# Interface replacements in a minibinder against a 2OG-Fe(II) oxygenase

The target is a 2OG-Fe(II) oxygenase from a Vulcanimicrobiota bacterium. Its site comprises an exposed β-strand edge, a largely hydrophobic sheet face and a neighbouring helical stretch, with several basic residues nearby.

Target sequence: MLSPSACARIVDAVCRSTRWRDAPLYAAPGAEAVVNPAVRNASLLHERDLPDEAARACTVIRDRAAAHGDARARSLAAGEIQLVRYVPGGFFYTHVDAIDAPSEWRKRSFVLYLNDDFDGGETTFTTAGVTVAPRTGYALSFPPFVPHRAEPVKEGEKYVFTFWLGPRAEAASH

Starting minibinder, 70 residues: MLSEEFEKFLKDIEKKLNINYKDYIIIFLIGEKDNKTTYHIYLSKDGKVYRLTPIVDENTGEFTSKLEEI

The two are predicted to dock like this:
């Protein structure tokens, strides 16, 4: 999805940013997003806060994700792309990204690994029984209603892009 | 665009494995090698998990797959 050298440049550009914020939990429309480190212990950069190298990568990722989505994904587009950081002890407890419902905007989940030079930090699909080791420049693509977790980082720092595909007409609102 | 190629790829997997992908949770790990898309595919149903790594014969262009229960 991205070259290892592009991933390394992105991580170098963001690792010392002053714009990192605590990652909130997903909230239904109209509900307040909540930070709870007992459930999710991670930091994020909003796409609008990304330096030029990372922002240019988001354009590439949108195009490539649309090409590799579900066969039914012809009218889908990415919403906001988030850059997420996990430091040692960072994790995300078992969750779903969306319910399996026609009204849900999120139709496909993506996690793109920007590095793999850390210990722990696997992605585990708990119901499916799959654990995926990070691979720099590789993207996970999965149904948003499938339960999963980000395993704790033991050593080093984990960087990922996270984003969702949904109906193109609504993508700018998400 | 490439979404039609991806749909054909999934249909080829269904046909080769004699499965219906609607019955499975399907998780993709998508990368790039030598300017070509690389897939690792996890299929999960009823507590069983398989990993499929598509292999393309460079001489014939024919698709083969390595299926591993994990």
């Amino acid at each position: 999805m991205l070259s290892p050298s592009a991933c390394a440049r992105i991580v170098d550009a963001v690792c010392r940013s002053t714009r990192w914020r605590d990652a909130p939990l997903y909230a239904a429309p109209g509900a307040e997003a909540v930070v709870n480190p007992a459930v999710r212990n991670a930091s994020l950069l909003h796409e609008r806060d990304l330096p030029d190298e990372a922002a240019r990568a988001c354009t590439v990722i949108r195009d490539r994700a649309a090409a590799h989505g579900d066969a039914r994904a012809r009218s889908l587009a990415a919403g906001e792309i988030q850059l997420v950081r996990y430091v040692p002890g960072g994790f995300f407890y078992t969750h779903v990204d969306a319910i399996d419902a026609p009204s849900e905007w999120r139709k496909r989940s993506f996690v793109l690994y920007l590095n793999d030079d850390f210990d722990g930090g696997e992605t585990t699909f708990t119901t499916a029984g799959v654990t995926v080791a990070p691979r720099t420049g590789y993207a996970l693509s999965f149904p948003p209603f499938v339960p999963h977790r980000a395993e704790p980082v033991k050593e080093g720092e984990k960087y990922v892009f996270t984003f969702w595909l949904g109906p193109r007409a609504e993508a700018a609102s998400h | 665009m490439l979404s039609e190629e991806f749909e054909k790829f999934l249909k080829d997997i269904e046909k080769k494995l004699n499965i219906n992908y609607k019955d499975y949770i399907i998780i993709f790990l998508i990368g790039e090698k030598d300017n070509k898309t690389t897939y690792h595919i996890y299929l999960s149903k009823d507590g069983k998990v398989y990993r499929l790594t598509p292999i393309v014969d460079e001489n014939t262009g024919e698709f083969t797959s390595k299926l591993e229960e994990i």

All structures and binding changes described here are computational predictions, not experimental observations.

At the start, the binder's first strand pairs with the target through backbone hydrogen bonds from Phe28 to target Ser141 and from Ile30 to target Ala139. Each round makes replacements in the running best binder and is judged against it.

## The first helix and the paired strand

Round 1 introduces Glu7Tyr/Phe28Met, which is predicted to be neutral. Position 7, in the binder's first helix, gives up a salt bridge to target Arg74. Met28 loses the packing against target Arg108 but keeps the backbone bond to Ser141, suggesting that strand pairing does not need the aromatic ring.

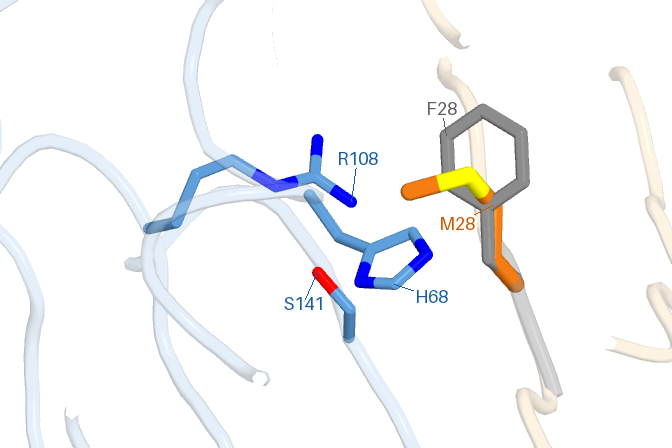
Phe28Met beside target His68, Arg108 and Ser141, with the old side chain gray, the new one orange and target residues blue. In every panel, a dashed line is a polar contact in that particular model; the text counts only contacts that most of the models share.

Round 2 tests Leu2Val/Tyr42Val, and the predicted effect is strongly negative. Beforehand, Leu2 in the binder's N-terminal loop rests on target Ala67, and Tyr42 in its second strand covers target Val130 and Val132. The smaller valines may leave these surfaces uncovered, but the variant cannot be placed reliably, so its contacts are unknown.

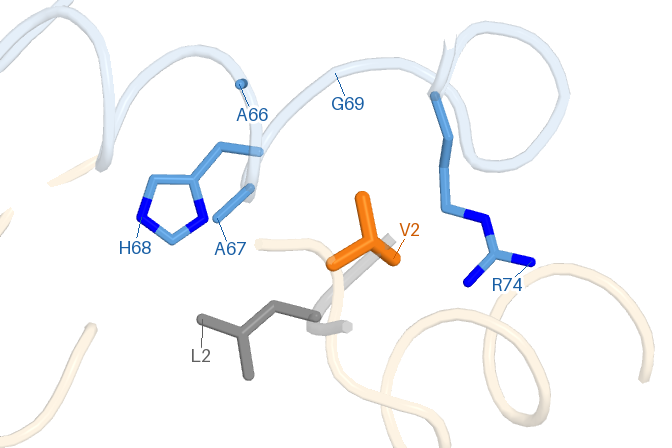
Leu2Val near target Ala67, His68 and Arg74.

In round 3, Leu2Gln/Phe28Asn is predicted to be neutral. Gln2 only grazes target Ala67 and His68, while Asn28 sheds its packing but retains the backbone bond to target Ser141. Position 28 again appears to act through its backbone, and the tolerance at position 2 casts suspicion on Tyr42Val in the previous round.

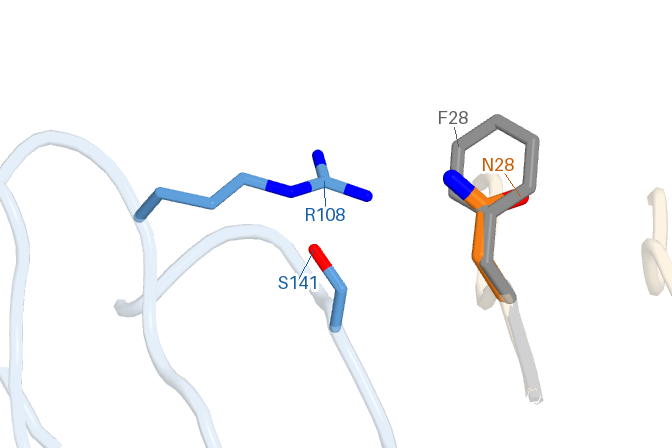
Phe28Asn with target Arg108 and Ser141.

Round 4 makes the single replacement Phe6Glu, with a strongly positive predicted effect, and this variant becomes the running best. The phenylalanine, in the first helix, hardly reaches target His68, whereas glutamate hydrogen-bonds to it. Binder Met1 also settles against target Leu76. A carboxylate probably suits this polar, basic neighbourhood better than a poorly packed ring.

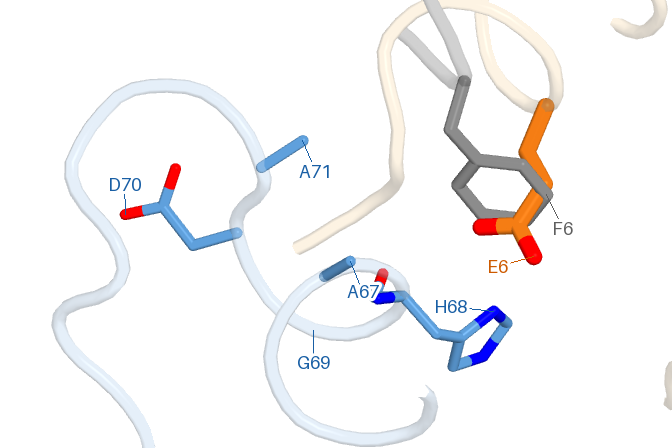
Phe6Glu alongside target Ala67 through Ala71, including His68.

## The sheet face and the N terminus

Gly31Tyr/Tyr42Val, in round 5, is predicted to be strongly deleterious. Tyr31 in the first strand adds packing against target Tyr138, but Val42 reaches only Val130 of the two target valines. Binder Ile27 and Leu29 also lose contact with target Val130 and Val132, respectively. Both variants containing Val42 fare badly, which suggests that this patch needs a large side chain, although neither isolates the replacement.

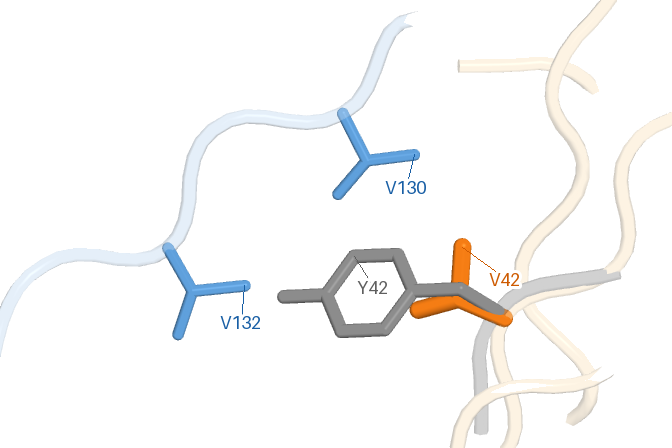
Tyr42Val with target Val130 and Val132.

Round 6 brings Met1Phe/Glu5Arg, which is predicted to be beneficial and is carried forward. Where methionine lies against target Leu76, Phe1 also contacts target Arg74 and Lys107, and its backbone hydrogen-bonds to Arg108. Helix position 5 has no lasting target contact before or after. The ring's broader packing is the likelier explanation, but a contribution from Arg5 cannot be excluded. In this new running best, binder Glu6 forms a salt bridge with target Arg108.

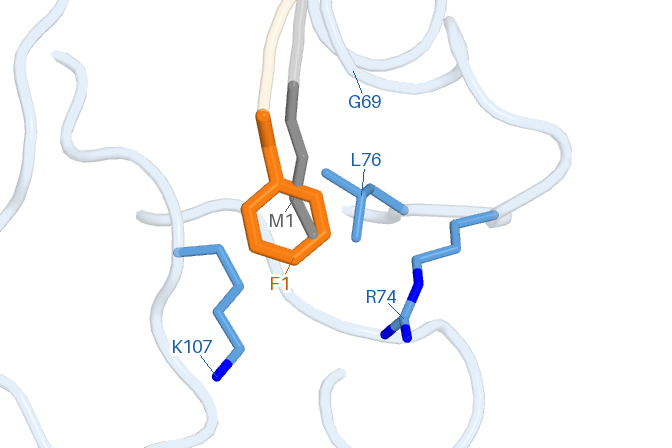
Met1Phe among target Gly69, Arg74, Leu76 and Lys107.

For His40Arg/Val49Pro in round 7, the predicted effect is strongly negative. His40 in the second strand hydrogen-bonds to target Arg135, whereas arginine puts a like charge beside it. In the third strand, Pro49 contacts target Gly129 instead of Val130. Charge repulsion and proline's poor fit in a strand are both plausible causes.

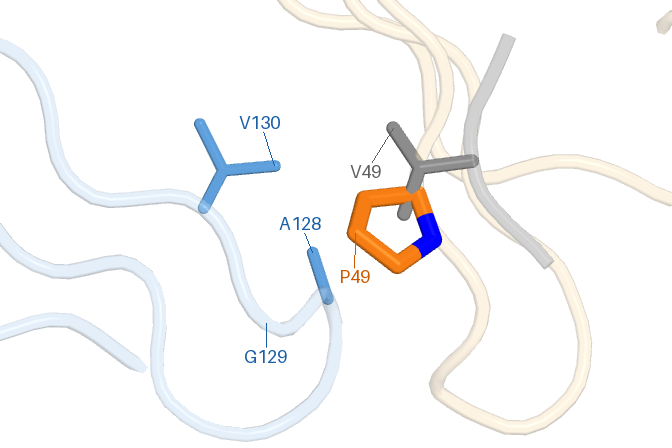
Val49Pro near target Ala128, Gly129 and Val130.

Round 8 tests Ser44Trp alone, and it is predicted to be strongly deleterious. The second-strand serine hydrogen-bonds to the backbone of target Ala128. Tryptophan lies against target Thr127 and Ala128 but forfeits that bond, and binder Phe1 and Glu6 lose their links to target Arg108. Added bulk seems a poor substitute for a small, well-placed hydroxyl.

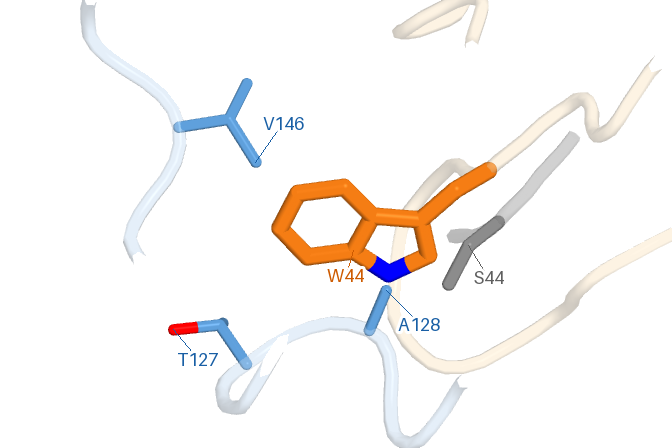
Ser44Trp with target Thr127, Ala128 and Val146.

## The helix flank and the central strand

In round 9, Glu7Val/Pro54Val has a positive predicted effect and enters the running best. Glu7, by now paired with target Arg72, gives way to a valine with no persistent target contact. Position 54, in the third strand, has none in either form. The contacts do not explain the gain, though valine may support the binder's strand better than proline.

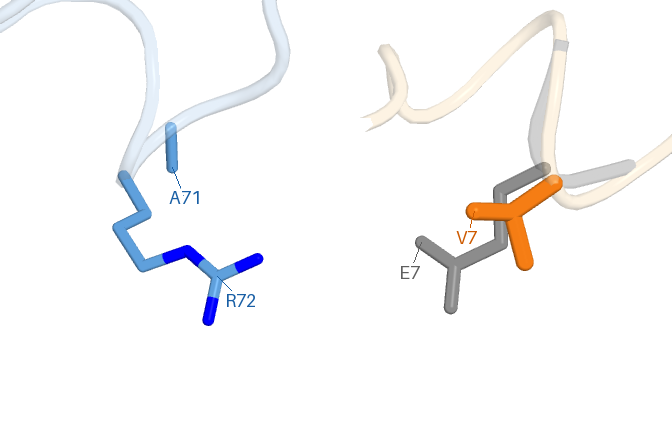
Glu7Val near target Ala71 and Arg72.

Round 10 combines Ile30Glu/Gly31Pro, and the predicted effect is strongly negative. Glu30 hydrogen-bonds to target Tyr138, and Pro31 meets target Pro4, Gly137 and Tyr138. However, the backbone bond to target Ala139 disappears and the binder shifts on the site. The new contacts apparently cannot make up for disrupted strand pairing.

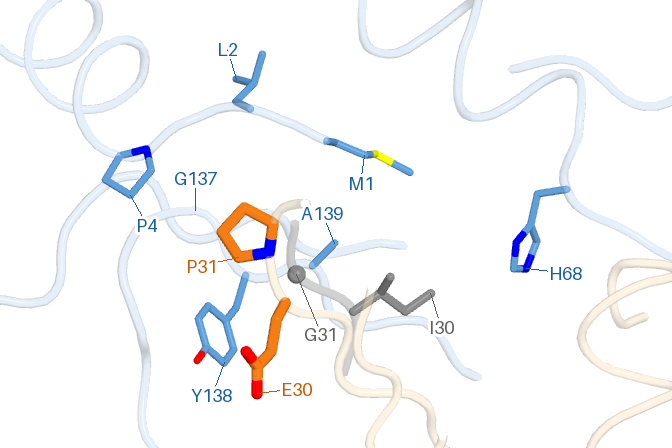
Ile30Glu/Gly31Pro with target residues including Pro4, Gly137, Tyr138 and Ala139.

The round 11 pair, Ile27Tyr/Leu29Phe, is predicted to be deleterious. Tyr27 stays on target Phe125 but trades Val130 for Ala128 and Val146, while Phe29 adds target Tyr113, Arg135 and Ala139 to leucine's contacts. Binder Ile25 and Ser44 both lose hold of target Ala128, so the larger rings may displace their neighbours.

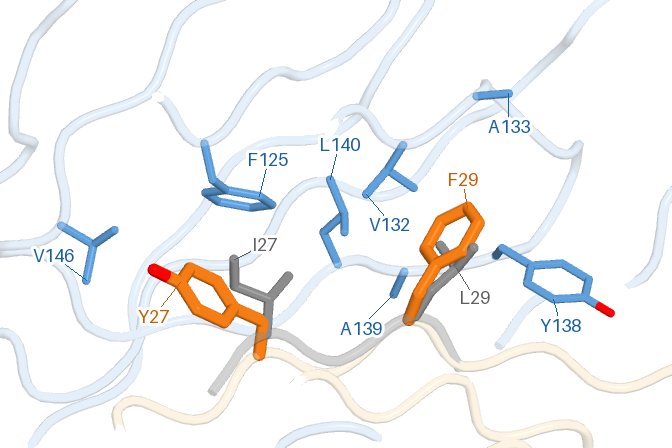
Ile27Tyr/Leu29Phe among target Phe125, Val132, Tyr138, Leu140 and Val146.

## The interface rim and the Arg108 region

Round 12 introduces Phe1Tyr/Glu32Lys, which is predicted to be neutral and is not retained. Tyr1 keeps the contacts with target Leu76, Lys107 and Arg108, though it loses one that Phe1 now makes with Arg72. Lys32, in the first strand, replaces a salt bridge to target Arg64 with a like-charge approach. That bridge appears dispensable, unless the two replacements offset each other.

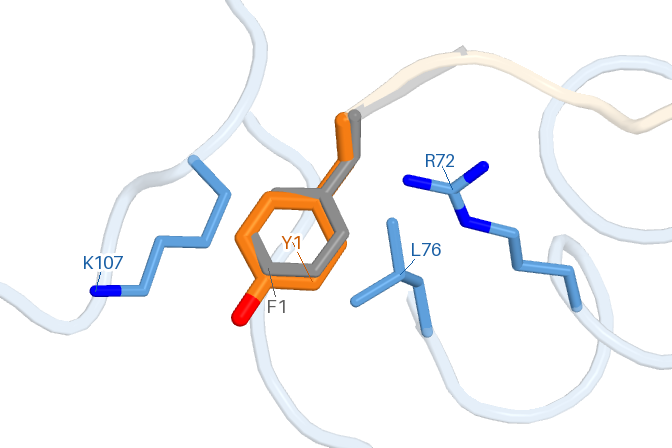
Phe1Tyr with target Arg72, Leu76 and Lys107.

Val49Thr, in round 13, has a neutral predicted effect, leaving the running best unchanged. Valine sits against target Val130, whereas threonine only brushes it and Ala128. Threonine shares valine's β-branching and strand preference, which may matter more here than close packing.

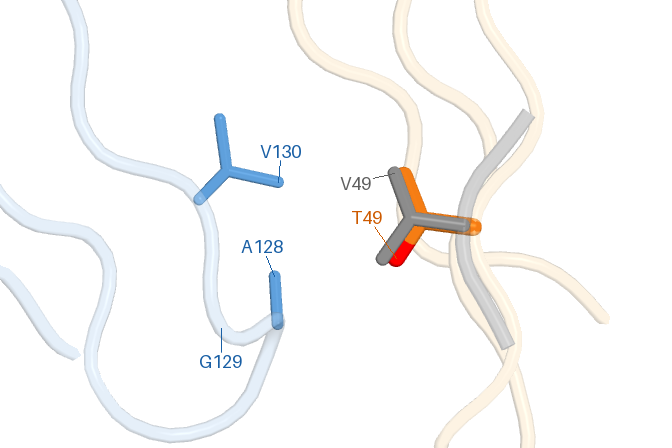
Val49Thr beside target Ala128, Gly129 and Val130.

In round 14, Ile27Tyr/Phe28Tyr is predicted to be strongly deleterious. Tyr27 again leaves target Val130, and binder Ile25 again loses target Ala128. Tyr28 keeps its backbone pairing, contacts target His68 and adds a hydrogen bond to Ser141, but binder Phe1 and Glu6 lose their bonds to target Arg108. Crowding along the strand is a reasonable inference, though the share of each tyrosine is unresolved.

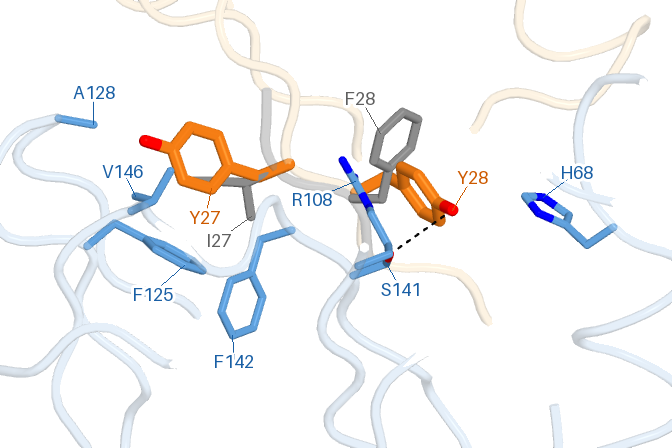
Ile27Tyr/Phe28Tyr with target residues including His68, Arg108, Phe125 and Ser141.

Round 15 tests Glu6His/Ile30Thr, with a negative predicted effect. His6 lacks the salt bridge to target Arg108 and only skims His68, and binder Phe1 also loses its bond to that arginine. Thr30 preserves the backbone bond to target Ala139 and touches target Met1, making the missing carboxylate the more likely cause.

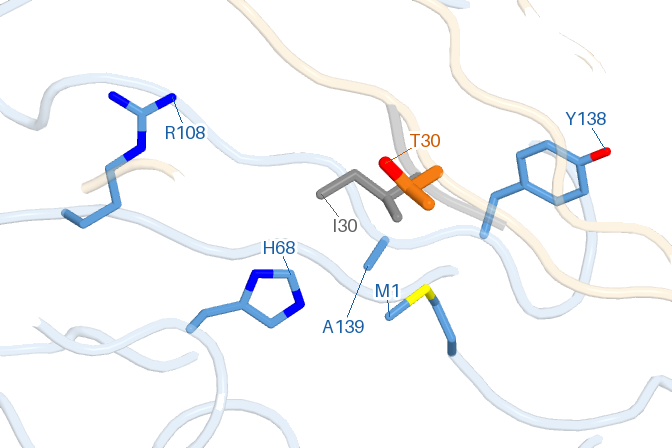
Ile30Thr near target Met1, His68, Arg108, Tyr138 and Ala139.

Glu6Asp/Ser44Ile, in round 16, is predicted to be deleterious. Aspartate keeps the charge but not the salt bridge to target Arg108, presumably because it is too short. Ile44 contacts target Ala128 and Val130 but cannot supply serine's hydrogen bond. Either loss could account for the result.

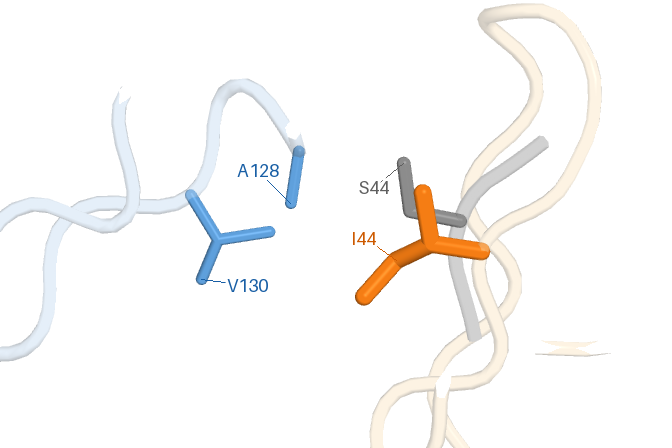
Ser44Ile with target Ala128 and Val130.

## The whole interface

The best design overall comes from round 9 and carries Met1Phe/Glu5Arg/Phe6Glu/Glu7Val/Pro54Val. Relative to the start, the predicted effect is strongly positive, and the interface is modelled with confidence.

Final sequence: FLSEREVKFLKDIEKKLNINYKDYIIIFLIGEKDNKTTYHIYLSKDGKVYRLTVIVDENTGEFTSKLEEI

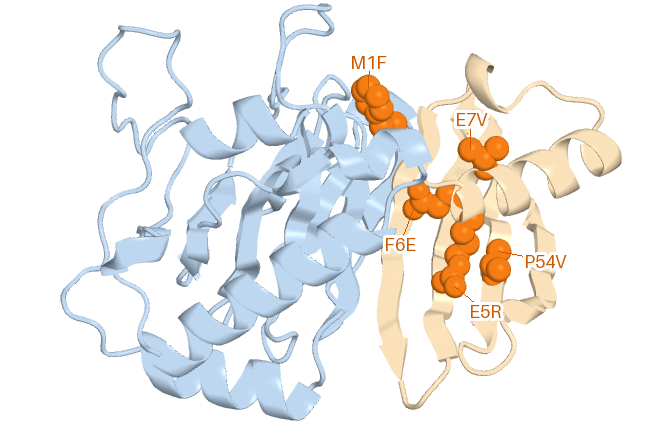
The final complex, with the target pale blue, the binder pale orange and side chains that differ from the start as orange spheres.

The predictions favor a binder whose first strand pairs with target Ser141 and Ala139 through the backbone at positions 28 and 30. Alongside, aliphatic Ile25, Ile27 and Leu29 and a large residue such as Tyr42 cover the hydrophobic face around target Phe125, Val130 and Val132. The favored polar residues are glutamate at position 6, within reach of target His68 or Arg108, and a small serine at 44 for the backbone of target Ala128. Paired replacements also point, less firmly, to an aromatic ring at position 1 against target Leu76 and Lys107, histidine at 40 beside target Arg135, and valines at 7 and 54.

Binder positions 2, 28, 32 and 49 tolerate some variation. The predictions disfavor tryptophan at 44 and variants with proline at 31 or 49, tyrosine at 27, valine at 42, arginine at 40, or histidine or aspartate in place of Glu6. On this target, extra side-chain contact is not predicted to help when it comes at the expense of strand pairing or the hydrogen bonds to Arg108 and Ala128.